# Reading substitutions in a minibinder for asparaginyl-tRNA synthetase

The target is asparaginyl-tRNA synthetase from Bacilli.

Target sequence: METIRIIDSPKHVNEIVKIGVWVTNKRSSGKIAFLQLRDGSGFFQGVVLKNNISEEKFTQAKELRQETSLYVTGEIHEDKRSHFGYEIQINDFEIVGESEDYPITPKEHGIDFY

Starting binder: HHHRHYSRREQLAVIRIGIPILRILLRLVKRAAPDSPLIRLVLIFIDEVAEIMGQNPVWGDPGFTVSHRQAIEVIKDRIETLQNRRRELRRQ

Predicted structure:
Amino acid sequence: METIRIIDSPKHVNEIVKIGVWVTNKRSSGKIAFLQLRDGSGFFQGVVLKNNISEEKFTQAKELRQETSLYVTGEIHEDKRSHFGYEIQINDFEIVGESEDYPITPKEHGIDFY
Amino acid sequence: HHHRHYSRREQLAVIRIGIPILRILLRLVKRAAPDSPLIRLVLIFIDEVAEIMGQNPVWGDPGFTVSHRQAIEVIKDRIETLQNRRRELRRQ
């Protein structure tokens, strides 16, 4: 399993990779968490499916705070609807550092995190 | 779009119509091509219903992309959420 930068994603389509990233934004439903991820090379979407990760890790993903630093592990997929053209389907992650003072607030108070 | 606050009765009325609509949309999305514009329209509809329920719209944000398979799961989850919300409102 190779550690890459976001900009290297086109070389690793359908491969499982590891990327050091920060979470800049998050949205979730009962079975899916969508993360905006960045590193120094770029930004793209990460997706966590409830059925593709442990229940504990899925709960953690839904509670990630803005500017949390992670290593994400997952499979790179093409995503023609995004402007970068790629995303990562996350199957594991490891929290490196957290922002304890500023939780992610996807709008003022209105986002349900079922 | 809509910043109006809706009463309990109005929310129940919207749920009564919204659940059958979402079930129809789920069937249509399951048959649609993966790149169908229907997927975006459904996510916008979900956001309109969420706003009526006093929830923030999140699925129409162009910064997040939702695939065909993911949209199916989002629609299923939204139906369940509205069913649970209906039960909660009826208890009040």
């Amino acid at each position: 399993m190779e550690t890459i930068r976001i900009i290297d994603s086109p070389k690793h389509v359908n491969e499982i990779v590891k990327i050091g990233v920060w979470v800049t934004n998050k949205r979730s439903s009962g079975k899916i968490a969508f993360l905006q991820l960045r590193d120094g090379s770029g930004f793209f979407q990460g997706v966590v499916l409830k059925n593709n990760i442990s229940e504990e890790k899925f709960t953690q993903a839904k509670e990630l705070r803005q500017e949390t630093s992670l290593y994400v592990t997952g499979e790179i997929h093409e995503d023609k609807r995004s402007h970068f053209g790629y995303e990562i389907q996350i199957n594991d992650f490891e929290i490196v550092g957290e922002s304890e003072d500023y939780p992610i607030t996807p709008k003022e108070h209105g986002i349900d995190f079922y | 779009h809509h910043h109006r606050h809706y009463s309990r009765r109005e929310q129940l009325a919207v749920i009564r119509i919204g659940i059958p609509i979402l079930r129809i949309l789920l069937r249509l999305v399951k048959r649609a091509a993966p790149d169908s514009p229907l997927i975006r329209l459904v996510l916008i509809f979900i956001d309109e219903v969420a706003e009526i329920m006093g929830q923030n719209p999140v699925w129409g944000d162009p910064g997040f992309t939702v695939s065909h398979r993911q949209a199916i799961e989002v629609i299923k989850d939204r139906i369940e959420t509205l069913q649970n919300r209906r039960r909660e409102l009826r208890r009040q």

All structures and effects on binding described here are computed, not measured.

## Round 1

Q: In a binder loop, Val58 rests against target Arg27, and Trp59 against target Ser29 and Phe34. Does p.Val58Gly + p.Trp59Tyr leave predicted binding unchanged?

A: Yes, roughly, so the starting binder remains the current lead. The pose shifts, and Gly58 only grazes target Arg27, while Tyr59 keeps target Phe34 and hydrogen-bonds to Ser29. Gains and losses may cancel.

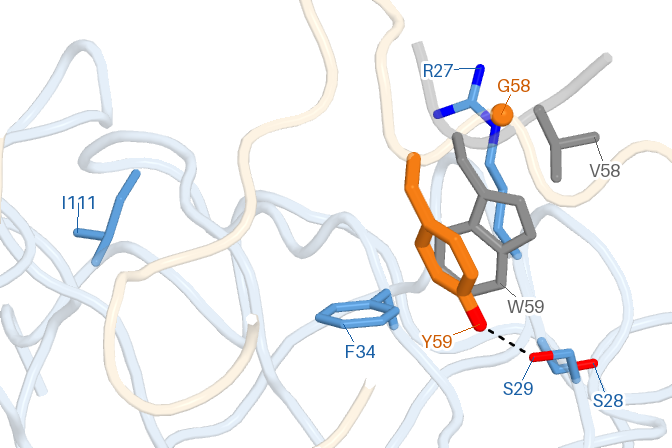
Binder p.Trp59Tyr + p.Val58Gly near target Arg27, Ser29 and Phe34, with old side chains gray, new ones orange and target residues blue. Only one of the repeated predictions is pictured each time, with dashes for its possible hydrogen bonds; some don't hold up in repeat predictions, and the text doesn't count them.

## Round 2

Q: Binder loop residues Asn56 and Pro57 lack steady contacts, while Thr65 hydrogen-bonds to target Gln45 and Asp79. Assume p.Asn56Asp + p.Pro57Phe + p.Thr65Ser is introduced. Is binding predicted to drop?

A: No, it is predicted to stay about level, and the lead stands. No reliable pose emerges, though serine's hydroxyl could plausibly stand in for threonine's.

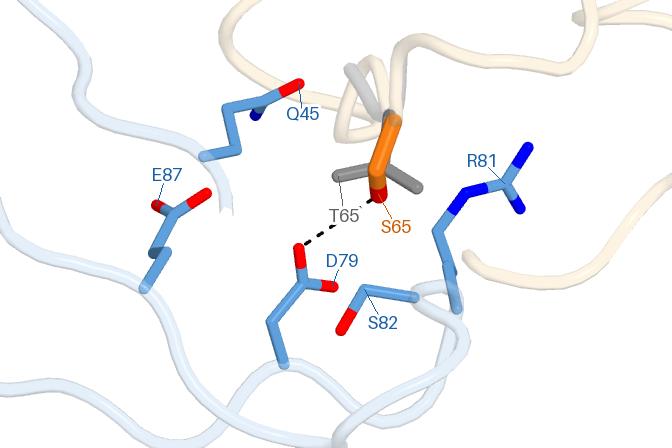
Binder p.Thr65Ser near target Gln45, Asp79 and Arg81.

## Round 3

Q: The binder's loop residue Phe64 lies against target Asn25, Lys26, Arg27, Phe34 and Gln36; its Glu73, in helix 3, grazes target Lys31 and Ile32. Does p.Phe64Trp + p.Glu73His improve binding?

A: No, a regression is predicted. Tryptophan may be too bulky here, but the pose is uncertain and histidine could also be responsible.

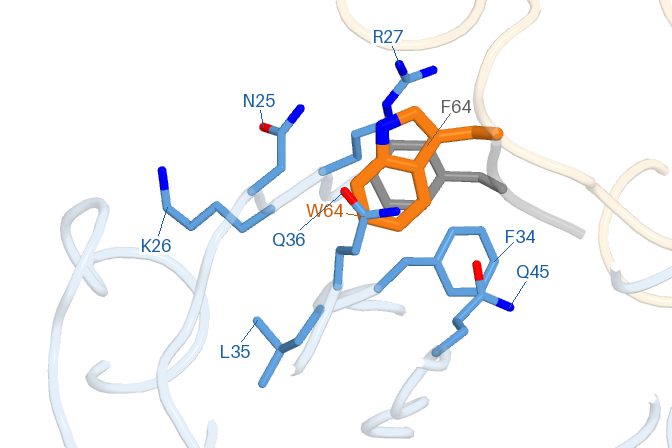
Binder p.Phe64Trp near target Arg27, Phe34 and Gln36.

## Round 4

Q: Binder Thr65 hydrogen-bonds to target Gln45 and Asp79, and its loop neighbor Ser67 brushes target Arg81. How does p.Thr65Asp + p.Ser67Trp alter the interaction?

A: The modelled interaction is diminished. Without a dependable pose, repulsion between the new aspartate and target Asp79 is only a possibility, as is crowding by tryptophan.

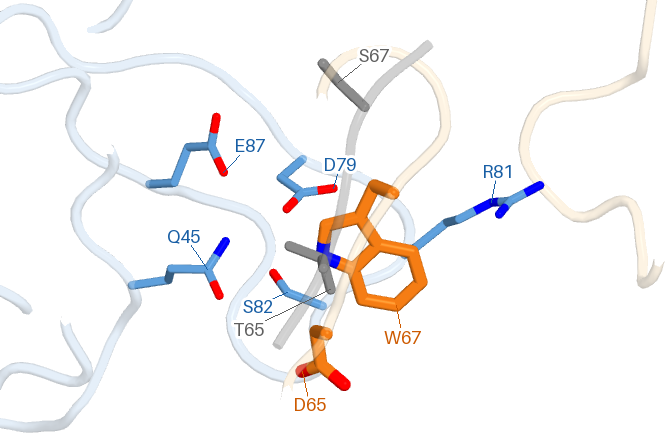
Binder p.Thr65Asp + p.Ser67Trp near target Gln45, Asp79 and Arg81.

## Round 5

Q: Binder Asp61 forms a salt bridge with target Arg27, which binder Phe64 also touches. In helix 3, binder Asp77 hydrogen-bonds to the backbone of target Gly30. Does p.Asp61Phe + p.Phe64Tyr + p.Asp77Ser leave binding unchanged?

A: No, predicted binding goes down. The new contacts are unclear, but phenylalanine cannot form a salt bridge, which may contribute.

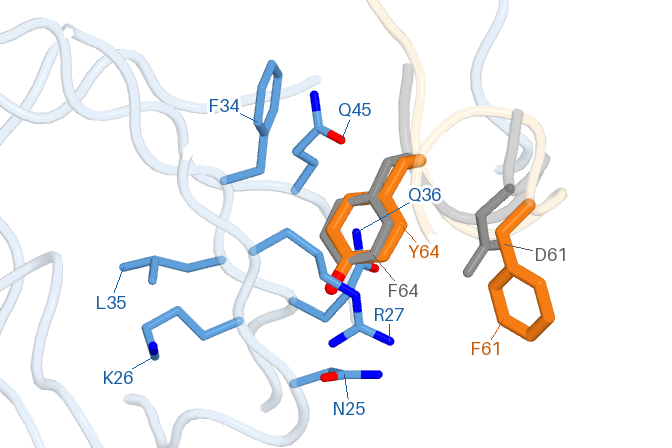
Binder p.Phe64Tyr + p.Asp61Phe near target Arg27, Phe34 and Gln36.

## Round 6

Q: Binder Phe64 and Thr65 together reach target Phe34, Gln45 and Asp79, among others. Assume p.Phe64Met + p.Thr65Val is introduced. Is binding predicted to drop?

A: Yes, it is predicted to drop. The variant cannot be placed reliably; losing a rigid ring, a hydrogen-bonding hydroxyl or both might loosen the loop's fit.

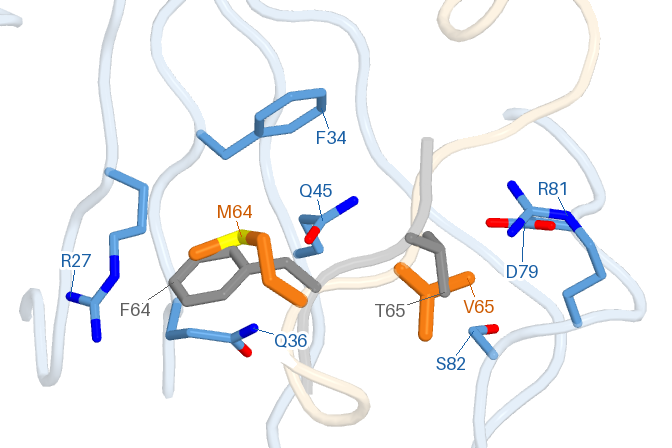
Binder p.Phe64Met + p.Thr65Val near target Phe34, Gln45 and Asp79.

## Round 7

Q: Binder loop residue Pro34 skims target Arg81, while binder Phe64 and Val66 both lean on target Phe34. Is p.Pro34Tyr + p.Phe64Asp + p.Val66Trp an improvement?

A: No, it is a predicted regression, with no trustworthy pose. A charge and a much larger ring may both fit poorly against target Phe34.

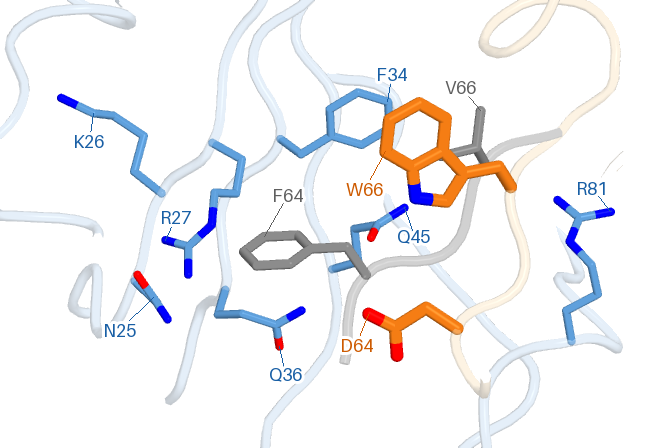
Binder p.Phe64Asp + p.Val66Trp, laid onto the earlier design's pose, near target Arg27, Phe34 and Arg81.

## Round 8

Q: Binder Val58 touches target Arg27, and binder Gln70, in helix 3, sits on the target's strand residues Ile32, Phe34 and Val47. How does p.Val58Gly + p.Gln70Gly alter the interaction?

A: The predicted interaction is greatly enhanced, and this variant becomes the current lead. In a shifted pose, the Gly58 backbone hydrogen-bonds to target Arg27, and Gly70 hardly reaches target Phe34. Binder Ile39 now meets target Arg81, although binder Thr65 loses its side-chain hydrogen bonds. Removing a polar amide from a hydrophobic patch may let the binder settle better, but neither substitution is tested alone.

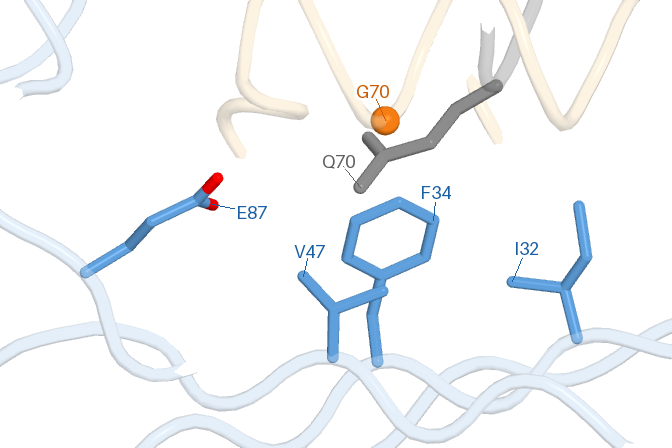
Binder p.Gln70Gly near target Ile32, Phe34 and Val47.

## Round 9

Q: Binder Pro34 now rests on target Lys80, while binder Ser67 touches target Asp79 and hydrogen-bonds to target Glu87. Does p.Pro34Gln + p.Ser67Glu leave binding unchanged?

A: No, computed binding falls sharply. The pose is unresolved, but a glutamate between acidic target residues would probably be repelled. Losing proline's rigidity could add to the cost.

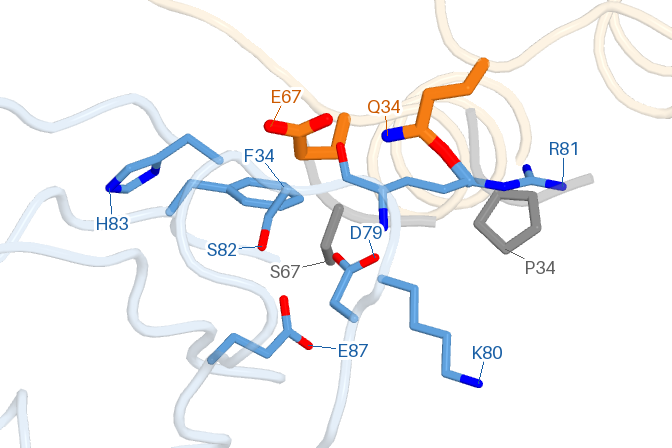
Binder p.Ser67Glu + p.Pro34Gln near target Asp79, Lys80 and Glu87.

## Round 10

Q: Binder Ile24, in helix 1, has no steady contact; binder Trp59 covers target Arg27, Ser28, Ser29 and Phe34; binder Gly70 grazes target Phe34. Does p.Ile24Arg + p.Trp59Tyr + p.Gly70Phe improve binding?

A: Yes, an improvement is predicted, and all three substitutions carry forward. Arg24 makes no steady contact either, and Tyr59 retains target Ser29 and Phe34. Phe70 spreads across target Val47, Leu49, Glu87 and Gln89. Covering this partly hydrophobic strand surface with a nonpolar ring is a plausible explanation, though its share cannot be separated.

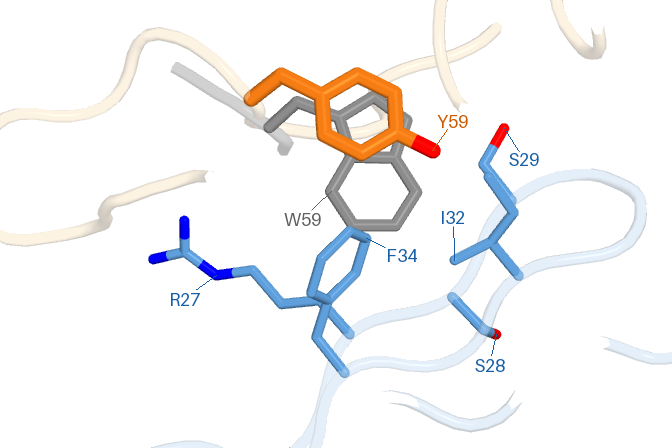
Binder p.Trp59Tyr near target Arg27, Ser29 and Phe34.

## Round 11

Q: Binder loop residue Asp35 brushes target Lys80 and Arg81, and binder Gly58 bonds through its backbone to target Arg27. Assume p.Asp35Ser + p.Gly58Glu is introduced. Is binding predicted to drop?

A: Yes, steeply. Both new residues only skim the target. The backbone hydrogen bond disappears, as does one between binder Arg78 and target Ser29. Glycine may permit a loop shape that glutamate resists, even beside a positive charge.

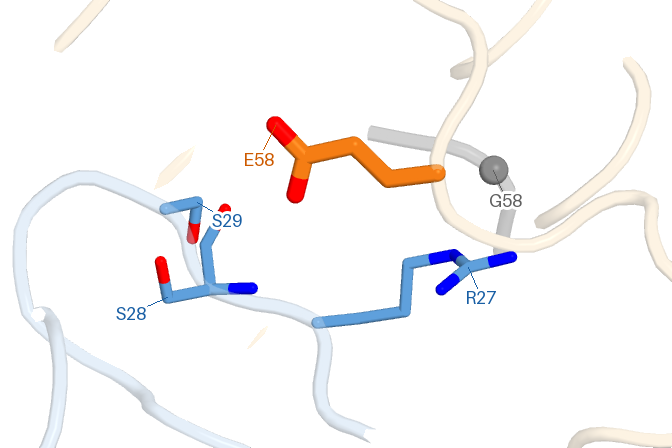
Binder p.Gly58Glu near target Arg27, Ser28 and Ser29.

## Round 12

Q: Binder Asp61 pairs with target Arg27. On binder helix 3, Arg69 hydrogen-bonds to target His77 and Glu80 pairs with target Lys31. How does p.Asp61Ser + p.Arg69Ala + p.Glu80Ile alter the interaction?

A: The computed interaction is greatly diminished. No pose is convincing, but removing these salt bridges and the hydrogen bond together probably strips away too much polar anchoring.

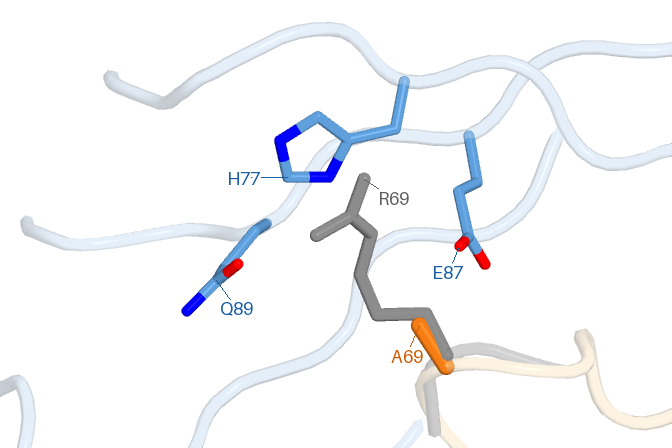
Binder p.Arg69Ala, laid onto the earlier design's pose, near target His77, Glu87 and Gln89.

## Round 13

Q: Binder Arg40, in helix 2, scarcely reaches target Arg81, and binder Phe64 presses on target Arg27 and Phe34. Does p.Arg40Ala + p.Phe64Leu leave binding unchanged?

A: Yes, predicted binding is about the same, and the lead is kept. Ala40 remains marginal, while Leu64 meets the same partners as phenylalanine. A well-fitting hydrophobic side chain seems sufficient there, even without a ring.

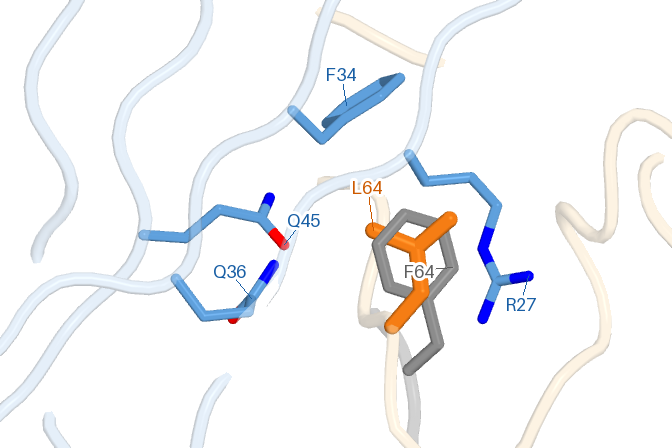
Binder p.Phe64Leu near target Arg27 and Phe34.

## Round 14

Q: Binder Ser67 touches target Asp79 and hydrogen-bonds to target Glu87; binder Glu73 lies against target Leu49. Assume p.Ser67Asn + p.Glu73Arg is introduced. Is binding predicted to drop?

A: Yes, a large drop is predicted, and the geometry is uncertain. Every replacement tried for Ser67 is larger and appears in a poorer variant, suggesting limited room, but the charge reversal at binder position 73 could matter too.

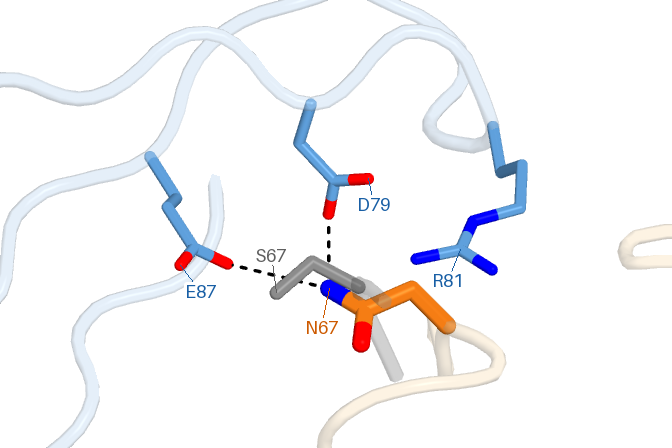
Binder p.Ser67Asn near target Asp79, Arg81 and Glu87.

## Round 15

Q: Binder Ile39, in helix 2, leans on target Arg81, and binder Arg78, in helix 3, hydrogen-bonds to target Ser29. Is p.Ile39Phe + p.Arg78Pro an improvement?

A: No, a severe regression is predicted. There is no reliable pose to inspect, but proline may distort the helix, and phenylalanine may crowd target Arg81.

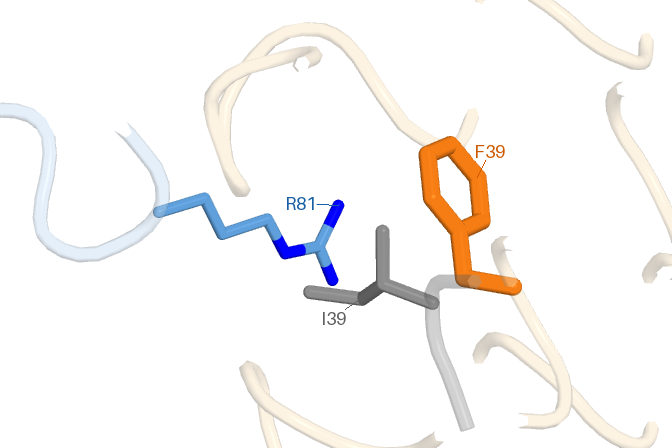
Binder p.Ile39Phe near target Arg81.

## Round 16

Q: Binder Arg40 grazes target Arg81, and binder Thr81, in helix 3, has no steady partner. How does p.Arg40Gln + p.Thr81Ile alter the interaction?

A: The modelled interaction is enhanced, and both substitutions join the current lead. Gln40 hydrogen-bonds to target Arg81, Ile81 brushes target Ser29 and Gly30, and binder Pro34 regains target Lys80. Exchanging a like charge for a hydrogen-bond partner may help, something alanine could not fully offer in round 13, although isoleucine may also contribute.

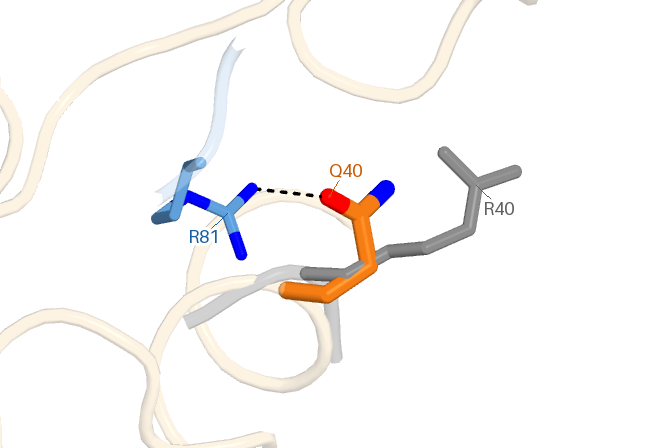
Binder p.Arg40Gln near target Arg81.

## Round 17

Q: Binder Arg24 has no steady contact, binder Pro57 skims target Arg27 and Ser29, and binder Phe70 covers target Val47, Leu49, Glu87 and Gln89. Does p.Arg24Ile + p.Pro57Tyr + p.Phe70Lys leave binding unchanged?

A: No, predicted binding goes down. Ile24 finds no partner, and Tyr57 rests on target Ser29. Lys70 gains a salt bridge with target Glu87 and a hydrogen bond to target Gln89, but loses target Leu49. New polar bonds may not repay the lost hydrophobic cover and the cost of drawing a charge out of water.

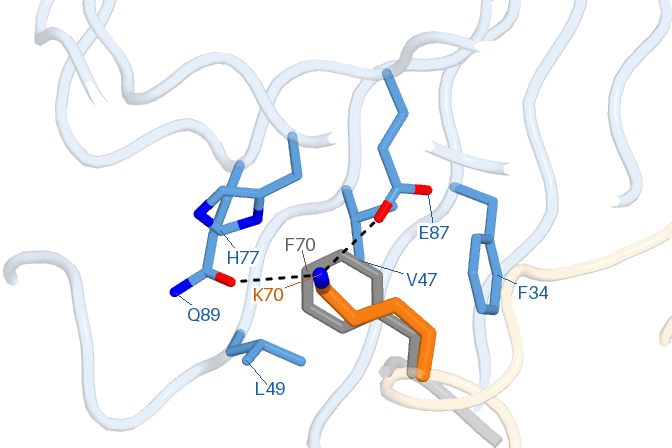
Binder p.Phe70Lys near target Val47, Leu49, Glu87 and Gln89.

## Round 18

Q: Binder Ile39, Arg69 and Glu80 engage target Arg81, His77 and Lys31, respectively. Assume p.Ile39Glu + p.Arg69Tyr + p.Glu80Tyr is introduced. Is binding predicted to drop?

A: Yes, a drop is predicted. Glu39 forms a salt bridge with target Arg81, Tyr69 keeps a hydrogen bond to target His77, and Tyr80 touches target Lys31 without the former charge pairing. These mixed changes do not clearly explain the result.

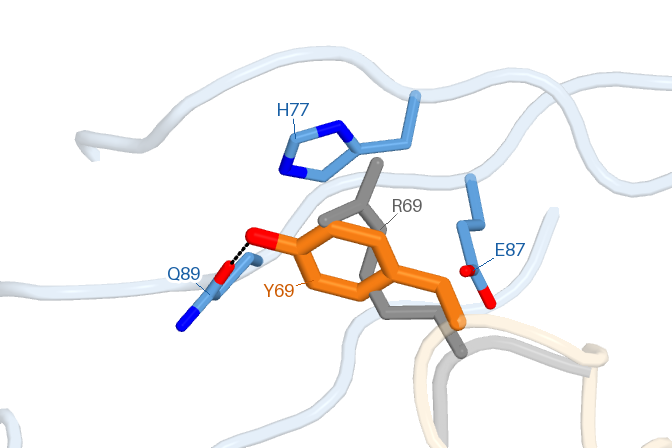
Binder p.Arg69Tyr near target His77, Glu87 and Gln89.

## Round 19

Q: Binder Asp61 holds its salt bridge with target Arg27, and binder Phe70 covers the patch around target Val47. Does p.Asp61Gln + p.Phe70Tyr improve binding?

A: No, it is a predicted regression. Gln61 hardly reaches target Arg27, while Tyr70 keeps the ring's contacts, adds target Phe34 and hydrogen-bonds to target Gln89. The lost salt bridge may outweigh these gains, or the hydroxyl may be costly to bury.

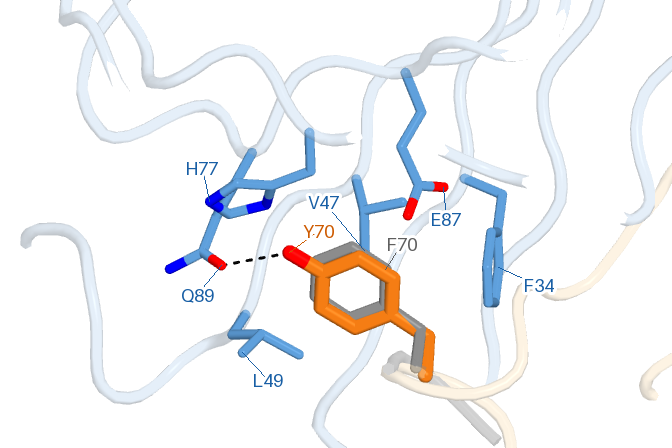
Binder p.Phe70Tyr near target Phe34, Val47 and Gln89.

## What this target wants from a binder

The best design is the lead from round 16, predicted to bind far better than the start. It carries p.Ile24Arg + p.Arg40Gln + p.Val58Gly + p.Trp59Tyr + p.Gln70Phe + p.Thr81Ile, and its interface is modelled with confidence.

Final binder: HHHRHYSRREQLAVIRIGIPILRRLLRLVKRAAPDSPLIQLVLIFIDEVAEIMGQNPGYGDPGFTVSHRFAIEVIKDRIEILQNRRRELRRQ

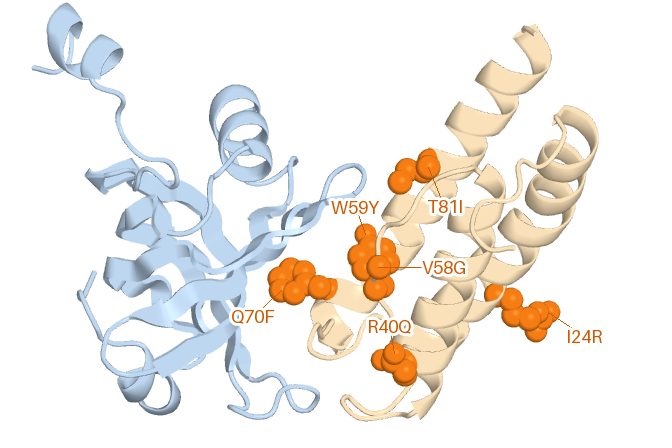
The final complex, with the target pale blue, the binder pale orange and side chains that differ from the start as orange spheres.

The predictions favor a nonpolar center: binder Phe70 over target Val47 and Leu49, with binder Tyr59, Phe64, Val66 and Val74 around target Phe34. Leucine appears acceptable at binder position 64. They also favor small loop residues, with binder Gly58 offering its backbone to target Arg27 and binder Ser67 bonding to target Glu87.

Around that center, the favored design pairs binder Asp61 and Glu80 with the positive target residues Arg27 and Lys31. Binder Arg69 and Arg78 hydrogen-bond to target His77 and Ser29, while binder Ile39 and Gln40 give target Arg81 a nonpolar surface and a neutral polar partner.

Because the substitutions come in groups, warnings about single positions remain inferences. The predictions disfavor variants with polar side chains at binder position 70, larger ones at 67, glutamate at 58, proline at 78, or no acid at 61 or 80.